# Changing a nanobody's side chains against a factor H binding protein domain

The target is the factor H binding protein-like C-terminal domain-containing protein of *Neisseria weixii*, possibly one domain of it. The starting nanobody covers a patch built mostly from β-strands. At one end lie Glu40 and Leu42, with Gln44 in the adjoining loop; at the other lie Phe116, Val124 and the strand Gly135–Gly137, with Arg22 and Gly23 beside them. The patch is largely greasy, with charge at its edges.

Structures and binding effects here are all computed: reasonable guesses from a prediction model, not measurements.

Target sequence: MVTAPGFKENLDAEDVSFDTVRGYATQNLPSGGKFNYVGEALSQDQTGRLNYTVDFAAKTGSGFISDIAGGISLNEGRIGAMSHTNPDNTSISGYGISSTAHSNNGLSSTYKLGFFGPEADEIVGVVTSDHGDVGFGGKKQ

Starting nanobody sequence: QVQLVESGGGLVQPGRSLRLSCAASGYTISTDITAWYRQAPGKQRELVASIFSSGILLYADSVKGRFTISRDNGKNTVYLQMNSLKPEDTAVYYCNVPKKNYWGQGTQVTVSS

The two are predicted to dock like this:
């Protein structure tokens, strides 16, 4: 297995990560409609705002995080099944989106998010990059 | 008037535990993300842990496995249980609601032999 140059330099303890996810994962997504999710994003030393749009008919989503890394575009991704295993070996299954992300500073990364609440009321996710993670969450408007 | 009040800090030896509390008044703490930040002397403030309205938890890598964030909605309070404390955990710890930019005054934690 080949690790990327600089990967070890970013493993040190100032990153934000999803090592434990506890929540009510959405089991029944809306059948249609286009909804905006607004909320917050958190990195080691910056806070930002999340705007994310999900089209439940097209089963896609995309969005943006402002005020972190000069702005981060969350490229379009498709809704699919998602699971997450916590460190205590409990697991969550539901629905989520994963895709690529790009910062205005030129950093390429990926993101994933999950839908939470009985009507996909909230999204929670993480942007993963070589320079640490950005956690984000938003509520359906 | 909204107020966030941190408590539970102190001086402890390495390897010991402390439990911090963030009691909110004038605001229902469970409606938004609540976060613990810390700032050591001469350093930038850093995120330690957060709890989302849904109950989802997010930790800094430096504290995961040692620190636990939790919320008691009946007491309108968010907690940070800090186990296996190290000298590098020495800092002022702040409670914050990022969406509203509400901050407490902070509580000092000092880990020293």
């Amino acid at each position: 297995m080949v690790t990327a140059p600089g990967f070890k330099e970013n493993l040190d303890a100032e990153d934000v990560s999803f090592d434990t996810v506890r929540g009510y994962a959405t089991q029944n997504l809306p059948s249609g409609g286009k909804f905006n999710y607004v909320g917050e994003a958190l990195s080691q030393d910056q806070t930002g705002r999340l705007n994310y749009t999900v089209d439940f008919a097209a089963k896609t989503g995309s969005g943006f995080i402002s005020d972190i890394a000069g702005g981060i575009s969350l490229n379009e991704g498709r809704i699919g099944a998602m699971s997450h295993t916590n460190p205590d070996n409990t697991s969550i299954s539901g629905y989520g989106i994963s895709s690529t992300a790009h910062s205005n500073n030129g950093l390429s990364s990926t993101y994933k998010l999950g839908f939470f609440g009985p009507e996909a009321d909230e999204i929670v996710g993480v942007v993963t990059s070589d320079h640490g993670d950005v956690g984000f969450g938003g509520k359906k408007q | 008037q909204v107020q966030l009040v941190e408590s539970g800090g102190g001086l402890v030896q390495p390897g010991r535990s402390l439990r911090l509390s963030c009691a909110a008044s004038g605001y229902t703490i469970s409606t938004d993300i609540t976060a613990w930040y810390r700032q050591a002397p001469g350093k930038q403030r850093e995120l330690v842990a957060s709890i989302f309205s849904s109950g989802i938890l997010l930790y800094a890598d430096s504290v995961k496995g040692r620190f636990t964030i939790s919320r008691d909605n009946g007491k309108n309070t968010v907690y940070l249980q800090m186990n296996s404390l190290k000298p590098e955990d020495t800092a002022v710890y702040y409670c914050n609601v990022p969406k509203k930019n509400y901050w407490g005054q902070g509580t000092q934690v000092t880990v020293s032999s």

Numbering runs sequentially along each chain, not by an antibody scheme. In the starting model, CDR2 does much of the work: Phe52 packs on target Val124, Phe136 and Gly137, and Ile56 on Arg22, Gly23, Phe116 and Val124. Framework Leu47 and CDR3 Pro98 cover Leu42, while CDR1 Ile33 and CDR3 Lys99 meet Glu40. Each trial below changes the running best, which starts as this design.

## Trial 1: F52Y and I56V

In simulations of the complex with the target, the F52Y and I56V variant is predicted to bind far more favorably than the running best, and it becomes the new running best. Both changes are in CDR2. Tyr52 keeps the contacts of Phe52 and adds a side-chain hydrogen bond to the backbone of target Phe136. Val56 still packs on Phe116 and Val124, now touches Phe18, and pairs backbone to backbone with Arg22. A plausible reason is that tyrosine adds a polar group without giving up the aromatic ring, but the trial cannot divide the credit.

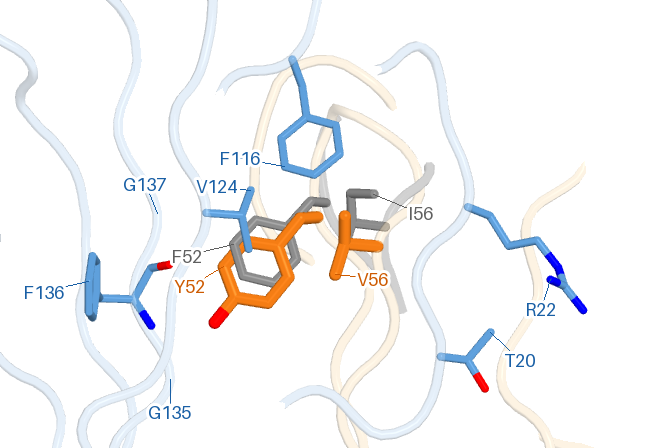
Close-up of F52Y and I56V, with the old side chains in gray, the new ones in orange and target residues, including Phe116, Val124 and Phe136, in blue. The close-ups each come from a single predicted structure, whose polar contacts are dashed; the text goes by what most predictions agree on, which may be fewer bonds.

## Trial 2: L57A

What is modeled in this case is L57A, and it appears to enhance predicted binding to the target; the change is carried forward. In CDR2, Leu57 packs on target Thr20 and shares a backbone hydrogen bond with it. Ala57 gives up both and pairs through its backbone with Arg22 instead. Neighboring Leu58 gains packing on Val124, while Tyr52 loses its hydrogen bond to Phe136. Perhaps the smaller side chain lets the loop settle better.

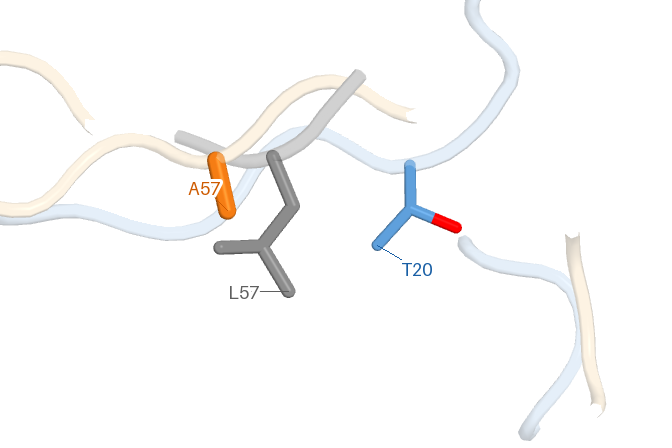
Close-up of L57A beside target Thr20.

## Trial 3: A57E and P98Y

As a variant of the running best, the A57E and P98Y design is predicted to be a far weaker binder of the target, so the running best stays. In CDR2, Glu57 forms a salt bridge with target Arg22, as opposite charges should. In CDR3, Tyr98 reaches beyond Leu42 to Glu40 and Thr47 and hydrogen-bonds to the backbone of Gly48. Yet the backbone hydrogen bond from Ser53 to Glu122 disappears, which may be part of the cost. New contacts alone do not guarantee a better prediction.

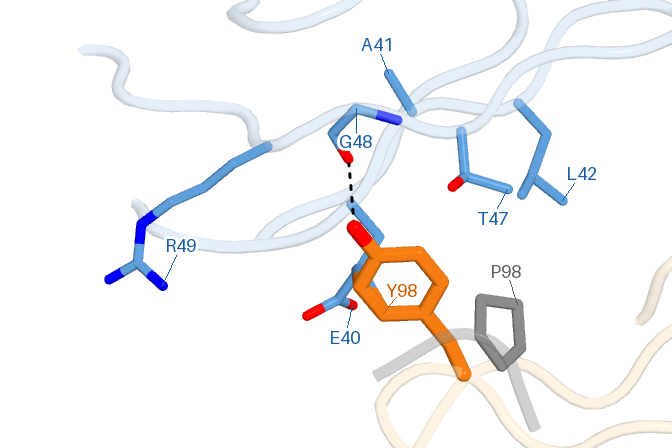
Close-up of P98Y, with target residues including Glu40, Leu42, Thr47 and Gly48.

## Trial 4: S54Q and P98Q

In simulations of the complex with the target, the S54Q and P98Q variant is predicted to bind far less favorably than the running best, which is kept. Ser54, in CDR2, packs on target Glu122 and hydrogen-bonds to it through both backbone and side chain. Gln54 loses all of that and only brushes Arg22, Gly23 and Tyr24. Gln98 still covers Leu42 and adds Glu40, and Tyr52 regains its bond to the Phe136 backbone. The lost Glu122 contacts are a likely contributor.

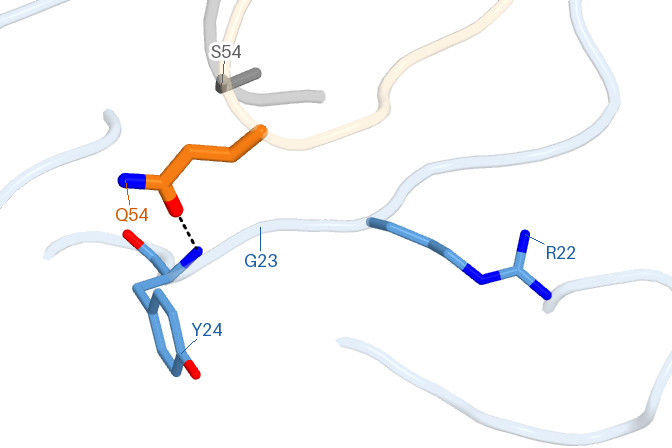
Close-up of S54Q, the old binder laid onto the new pose, with target Arg22, Gly23 and Tyr24.

## Trial 5: Y52F

What is modeled in this case is Y52F, and it appears to impair predicted binding to the target severely; the running best is unchanged. Phe52 packs on the same Val124, Phe136 and Gly137 as Tyr52. The hydrogen bond to Phe136 was already absent from the running best, so the listed contacts do not explain the drop. The only chemical difference is the lost hydroxyl, which suggests that a polar group is useful here.

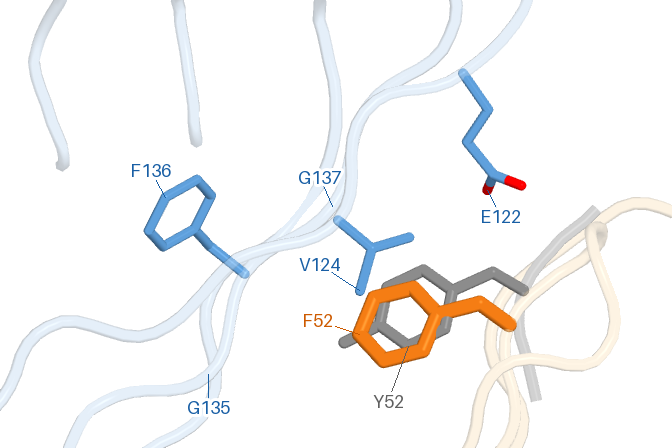
Close-up of Y52F, with target residues including Val124, Phe136 and Gly137.

## Trial 6: Y52Q and S54Y

As a variant of the running best, the Y52Q and S54Y design is predicted to be a far weaker binder of the target, and it is set aside. Gln52 keeps Val124 and Gly137 but loses Phe136, a natural partner for an aromatic ring. Tyr54 packs on Phe116, Gly117 and Glu122 and hydrogen-bonds to Asp121, but the hydrogen bonds from residues 53 and 54 to Glu122 are gone. A new salt bridge from Asp32 to target Lys139 does not make up the difference. Losing the ring at position 52 may contribute.

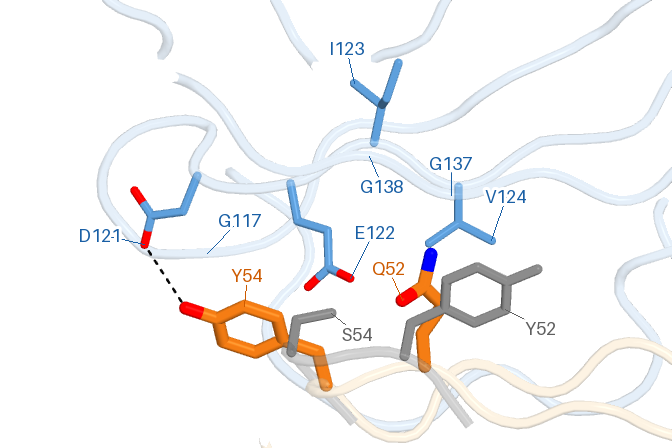
Close-up of Y52Q and S54Y, with target residues including Asp121, Glu122, Val124 and Gly137.

## Trial 7: T31E and Y52L

In simulations of the complex with the target, the T31E and Y52L variant is predicted to bind far less favorably than the running best, which stands. In CDR1, Thr31 offers a backbone hydrogen bond to target Lys139; Tyr52 has its usual packing. The model does not place the variant reliably, so its contacts cannot be read. Leucine is greasy but has neither ring nor hydroxyl, a possible handicap at position 52.

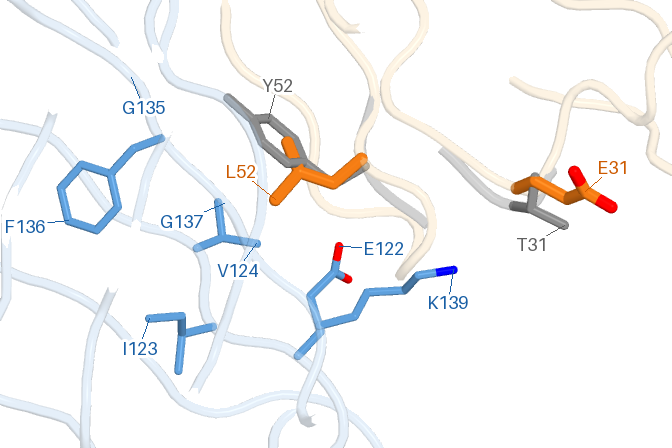
Close-up of T31E and Y52L, the variant laid onto the earlier design's pose, with target residues including Val124, Phe136 and Lys139.

## Trial 8: S50R and S53A

What is modeled in this case is S50R with S53A, and it appears to impair predicted binding to the target severely; neither change is kept. Both sit in CDR2. Ser50 makes only passing contact with Phe18 and Leu42, and Ser53 gives a backbone hydrogen bond to Glu122. Again the variant has no dependable placement. A long, charged arginine is probably a poor fit beside those greasy residues, though S53A may share the blame.

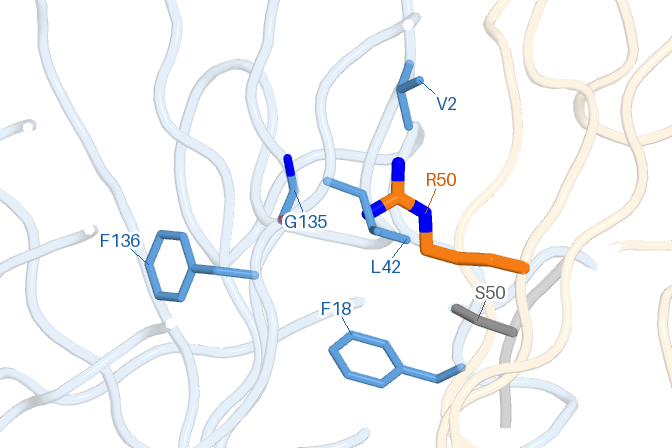
Close-up of S50R, with target residues including Phe18, Leu42 and Phe136.

## Trial 9: Y59N

As a variant of the running best, Y59N is predicted to be a weaker binder of the target, and the running best remains. Tyr59, at the end of CDR2, packs on target Thr20. Asn59 keeps that contact and adds backbone pairing with Asp19 and Thr20. Elsewhere, Thr31 loses its bond to Lys139, and Leu47 loses its backbone pairing with, and packing on, Gln44, keeping only a hydrogen bond from its backbone. Those distant losses may outweigh the local gain.

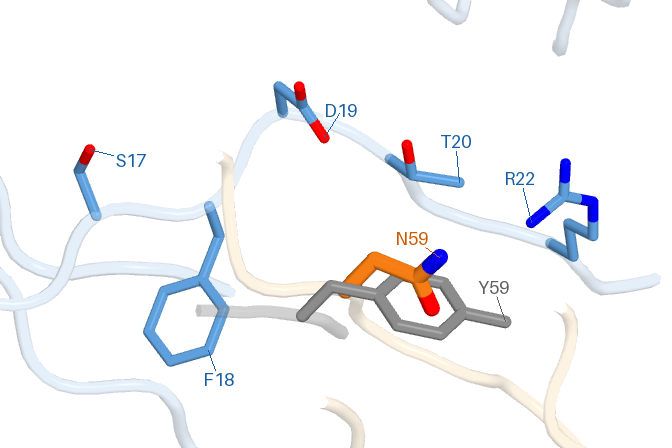
Close-up of Y59N, with target residues including Asp19, Thr20 and Arg22.

## Trial 10: I33V and S53H

In simulations of the complex with the target, the I33V and S53H variant is predicted to bind more favorably than the running best and replaces it. In CDR1, Val33 packs on target Glu40 as Ile33 did. In CDR2, His53 keeps the backbone hydrogen bond to Glu122 and also packs on Lys139. The pose shifts, Leu58 gains Gly135, and Asp32 comes near Glu40, an unhelpful pairing of like charges. The larger side chain at 53 offers more contact surface, a possible reason, but the two changes are not separated.

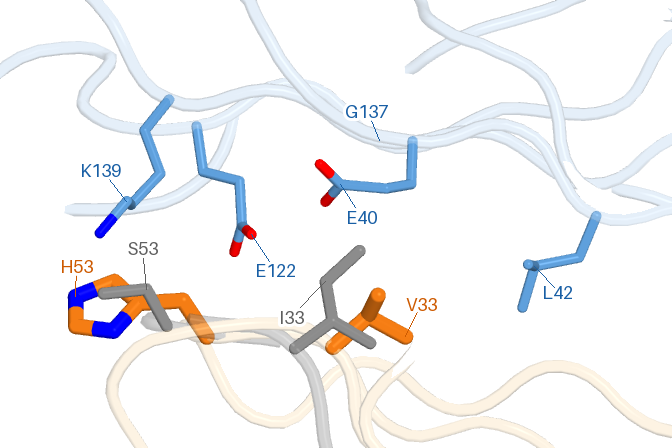
Close-up of I33V and S53H, with target residues including Glu40, Glu122 and Lys139.

## Trial 11: Y52I and G55W

What is modeled in this case is Y52I with G55W, and it appears to impair predicted binding to the target severely; the running best holds. Gly55, in CDR2, only grazes Thr20, while Tyr52 packs on Val124, Phe136 and Gly137. The variant's pose is too uncertain to interpret. Putting bulky tryptophan in place of glycine is a large change in size and may disturb the loop.

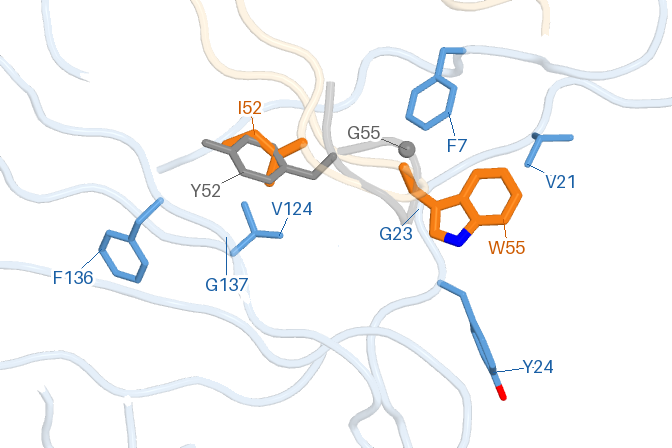
Close-up of Y52I and G55W, with target residues including Val21, Tyr24, Val124 and Phe136.

## Trial 12: Y52F

As a variant of the running best, Y52F is predicted to be a weaker binder of the target, so Tyr52 stays. This repeats an earlier change, now with Val33 and His53 present. The packing on Val124, Phe136 and Gly137 is again the same, though the pose shifts. The contacts do not account for the loss, but the missing hydroxyl remains a reasonable suspect.

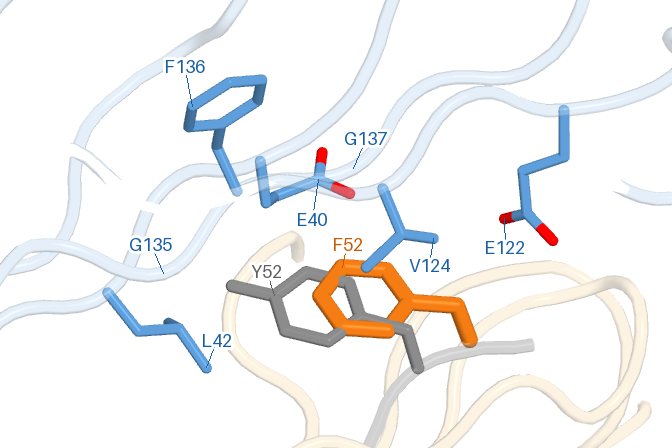
Close-up of Y52F in the later design, with target residues including Glu122, Val124, Phe136 and Gly137.

## Trial 13: A57R and L58I

In simulations of the complex with the target, the A57R and L58I variant is predicted to bind about as favorably as the running best, and it is not carried forward. Ala57 has no steady target contact; Arg57 only skims Pro5 and Phe18. Leu58 packs on Val124, Val126 and Gly135, while Ile58 touches that area more loosely. Isoleucine and leucine are similar in size and greasiness, which may be why little changes.

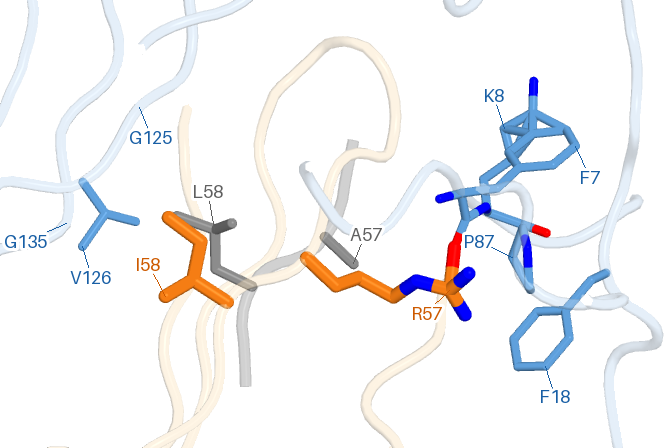
Close-up of A57R and L58I, with target residues including Phe18, Val126 and Gly135.

## Trial 14: V33H

What is modeled in this case is V33H, and it appears to impair predicted binding to the target severely; Val33 is retained. In CDR1, His33 still packs on Glu40 and adds a hydrogen bond to it. Asp32 even moves out of its like-charge approach to Glu40. On paper these are gains, so the contacts do not explain the result, though the pose does shift.

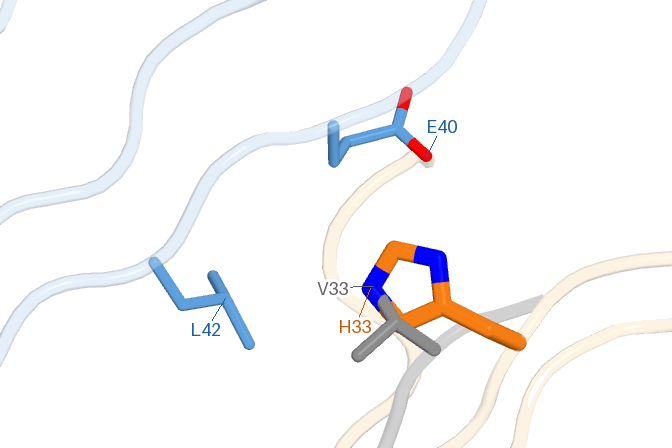
Close-up of V33H, with target Glu40 and Leu42.

## Trial 15: I51T and L58F

As a variant of the running best, the I51T and L58F design is predicted to be a weaker binder of the target, and it is dropped. Residue 51 has no steady target contact before or after. Phe58 keeps Val124 and Gly135, trading Val126 for Phe18. Nearby, His53 loses Lys139, and Ser54 swaps its packing on Glu122 for Phe116 while pairing with the Gly23 backbone. The larger ring at 58 may crowd its neighbors.

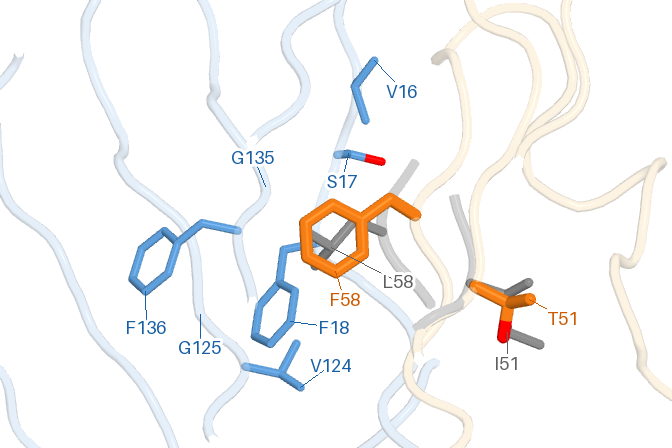
Close-up of I51T and L58F, with target residues including Phe18, Val124 and Gly135.

## Trial 16: S50F and Y52M

In simulations of the complex with the target, the S50F and Y52M variant is predicted to bind far less favorably than the running best, which is kept. Phe50 gains packing on Val124, Gly135 and Phe136. Met52 holds Val124 and Gly137, adds Glu122 and Gly138, but loses Phe136. The pose shifts, and the backbone hydrogen bonds of Thr31 to Lys139 and Leu47 with Gln44 vanish. Their loss may cost more than the new greasy contacts return.

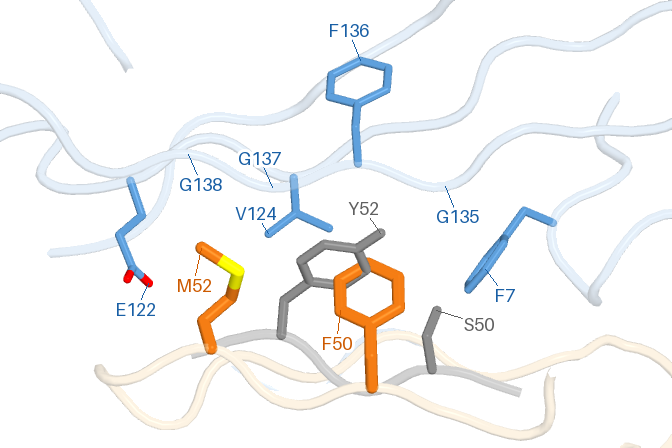
Close-up of S50F and Y52M, with target residues including Glu122, Val124, Phe136 and Gly137.

## Trial 17: G55D and V56I

What is modeled in this case is G55D with V56I, and it appears to impair predicted binding to the target; neither change is adopted. Asp55 merely grazes Arg22, and Ile56 packs on the same Phe18, Phe116 and Val124 as Val56. The pose shifts, the Thr31 and Leu47 backbone bonds are lost, and framework Glu46 approaches target Glu14, where like charges repel. That repulsion may add to the penalty.

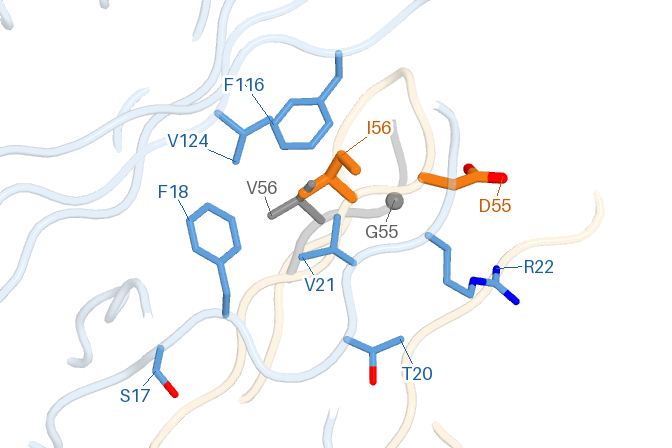
Close-up of G55D and V56I, with target residues including Phe18, Arg22, Phe116 and Val124.

## The overall best design

The best design is the one from the trial of I33V and S53H. Relative to the start it carries I33V, F52Y, S53H, I56V and L57A, and it is predicted to bind far better.

Final nanobody sequence: QVQLVESGGGLVQPGRSLRLSCAASGYTISTDVTAWYRQAPGKQRELVASIYHSGVALYADSVKGRFTISRDNGKNTVYLQMNSLKPEDTAVYYCNVPKKNYWGQGTQVTVSS

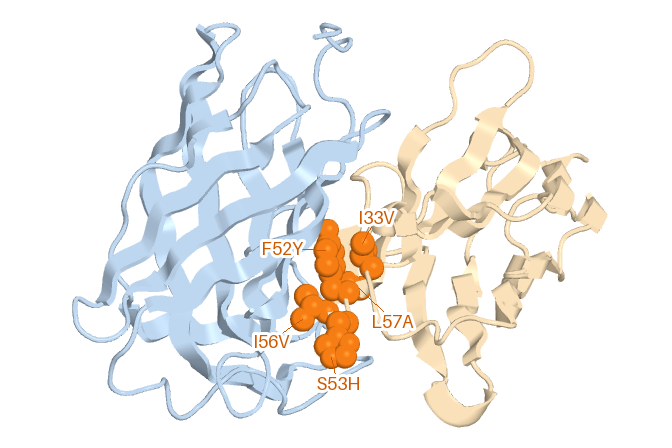
The whole final complex, with the target in pale blue, the binder in pale orange and the side chains that differ from the start as orange spheres.

## What this target wants from a binder

The predictions favor a CDR2 that lies snugly on the greasy strands. Position 52 is the clearest case: tyrosine is favored over phenylalanine in two separate backgrounds, and glutamine, leucine, isoleucine and methionine all appear in weaker designs, though each came with another change. An aromatic ring with a hydroxyl seems to suit Val124, Phe136 and Gly137.

Around it, the favored design has valine at 56, against Phe18, Phe116 and Val124, though it was compared with isoleucine only alongside other changes. Leucine at 58 covers Val124, Val126 and Gly135; isoleucine there may be tolerated, while phenylalanine looks less promising. Small serine at 54 keeps its bonds to Glu122, and both larger replacements were in much weaker designs. Histidine at 53 may help by reaching Lys139. Alanine at 57 is favored over leucine.

At the other end, position 33 favors a small greasy side chain against Glu40: histidine there is predicted to be much worse, despite its extra hydrogen bond. Proline at 98 covers Leu42, and the two polar replacements tried fared badly in company with other changes. Leu47 and Thr31 contribute backbone hydrogen bonds that seem worth preserving.

What to avoid, with the doubt that paired changes leave, is bulk at 50 or 55 and any substitution that wins a local contact while those backbone bonds are lost. A new salt bridge or hydrogen bond is, in these predictions, no assurance of stronger binding.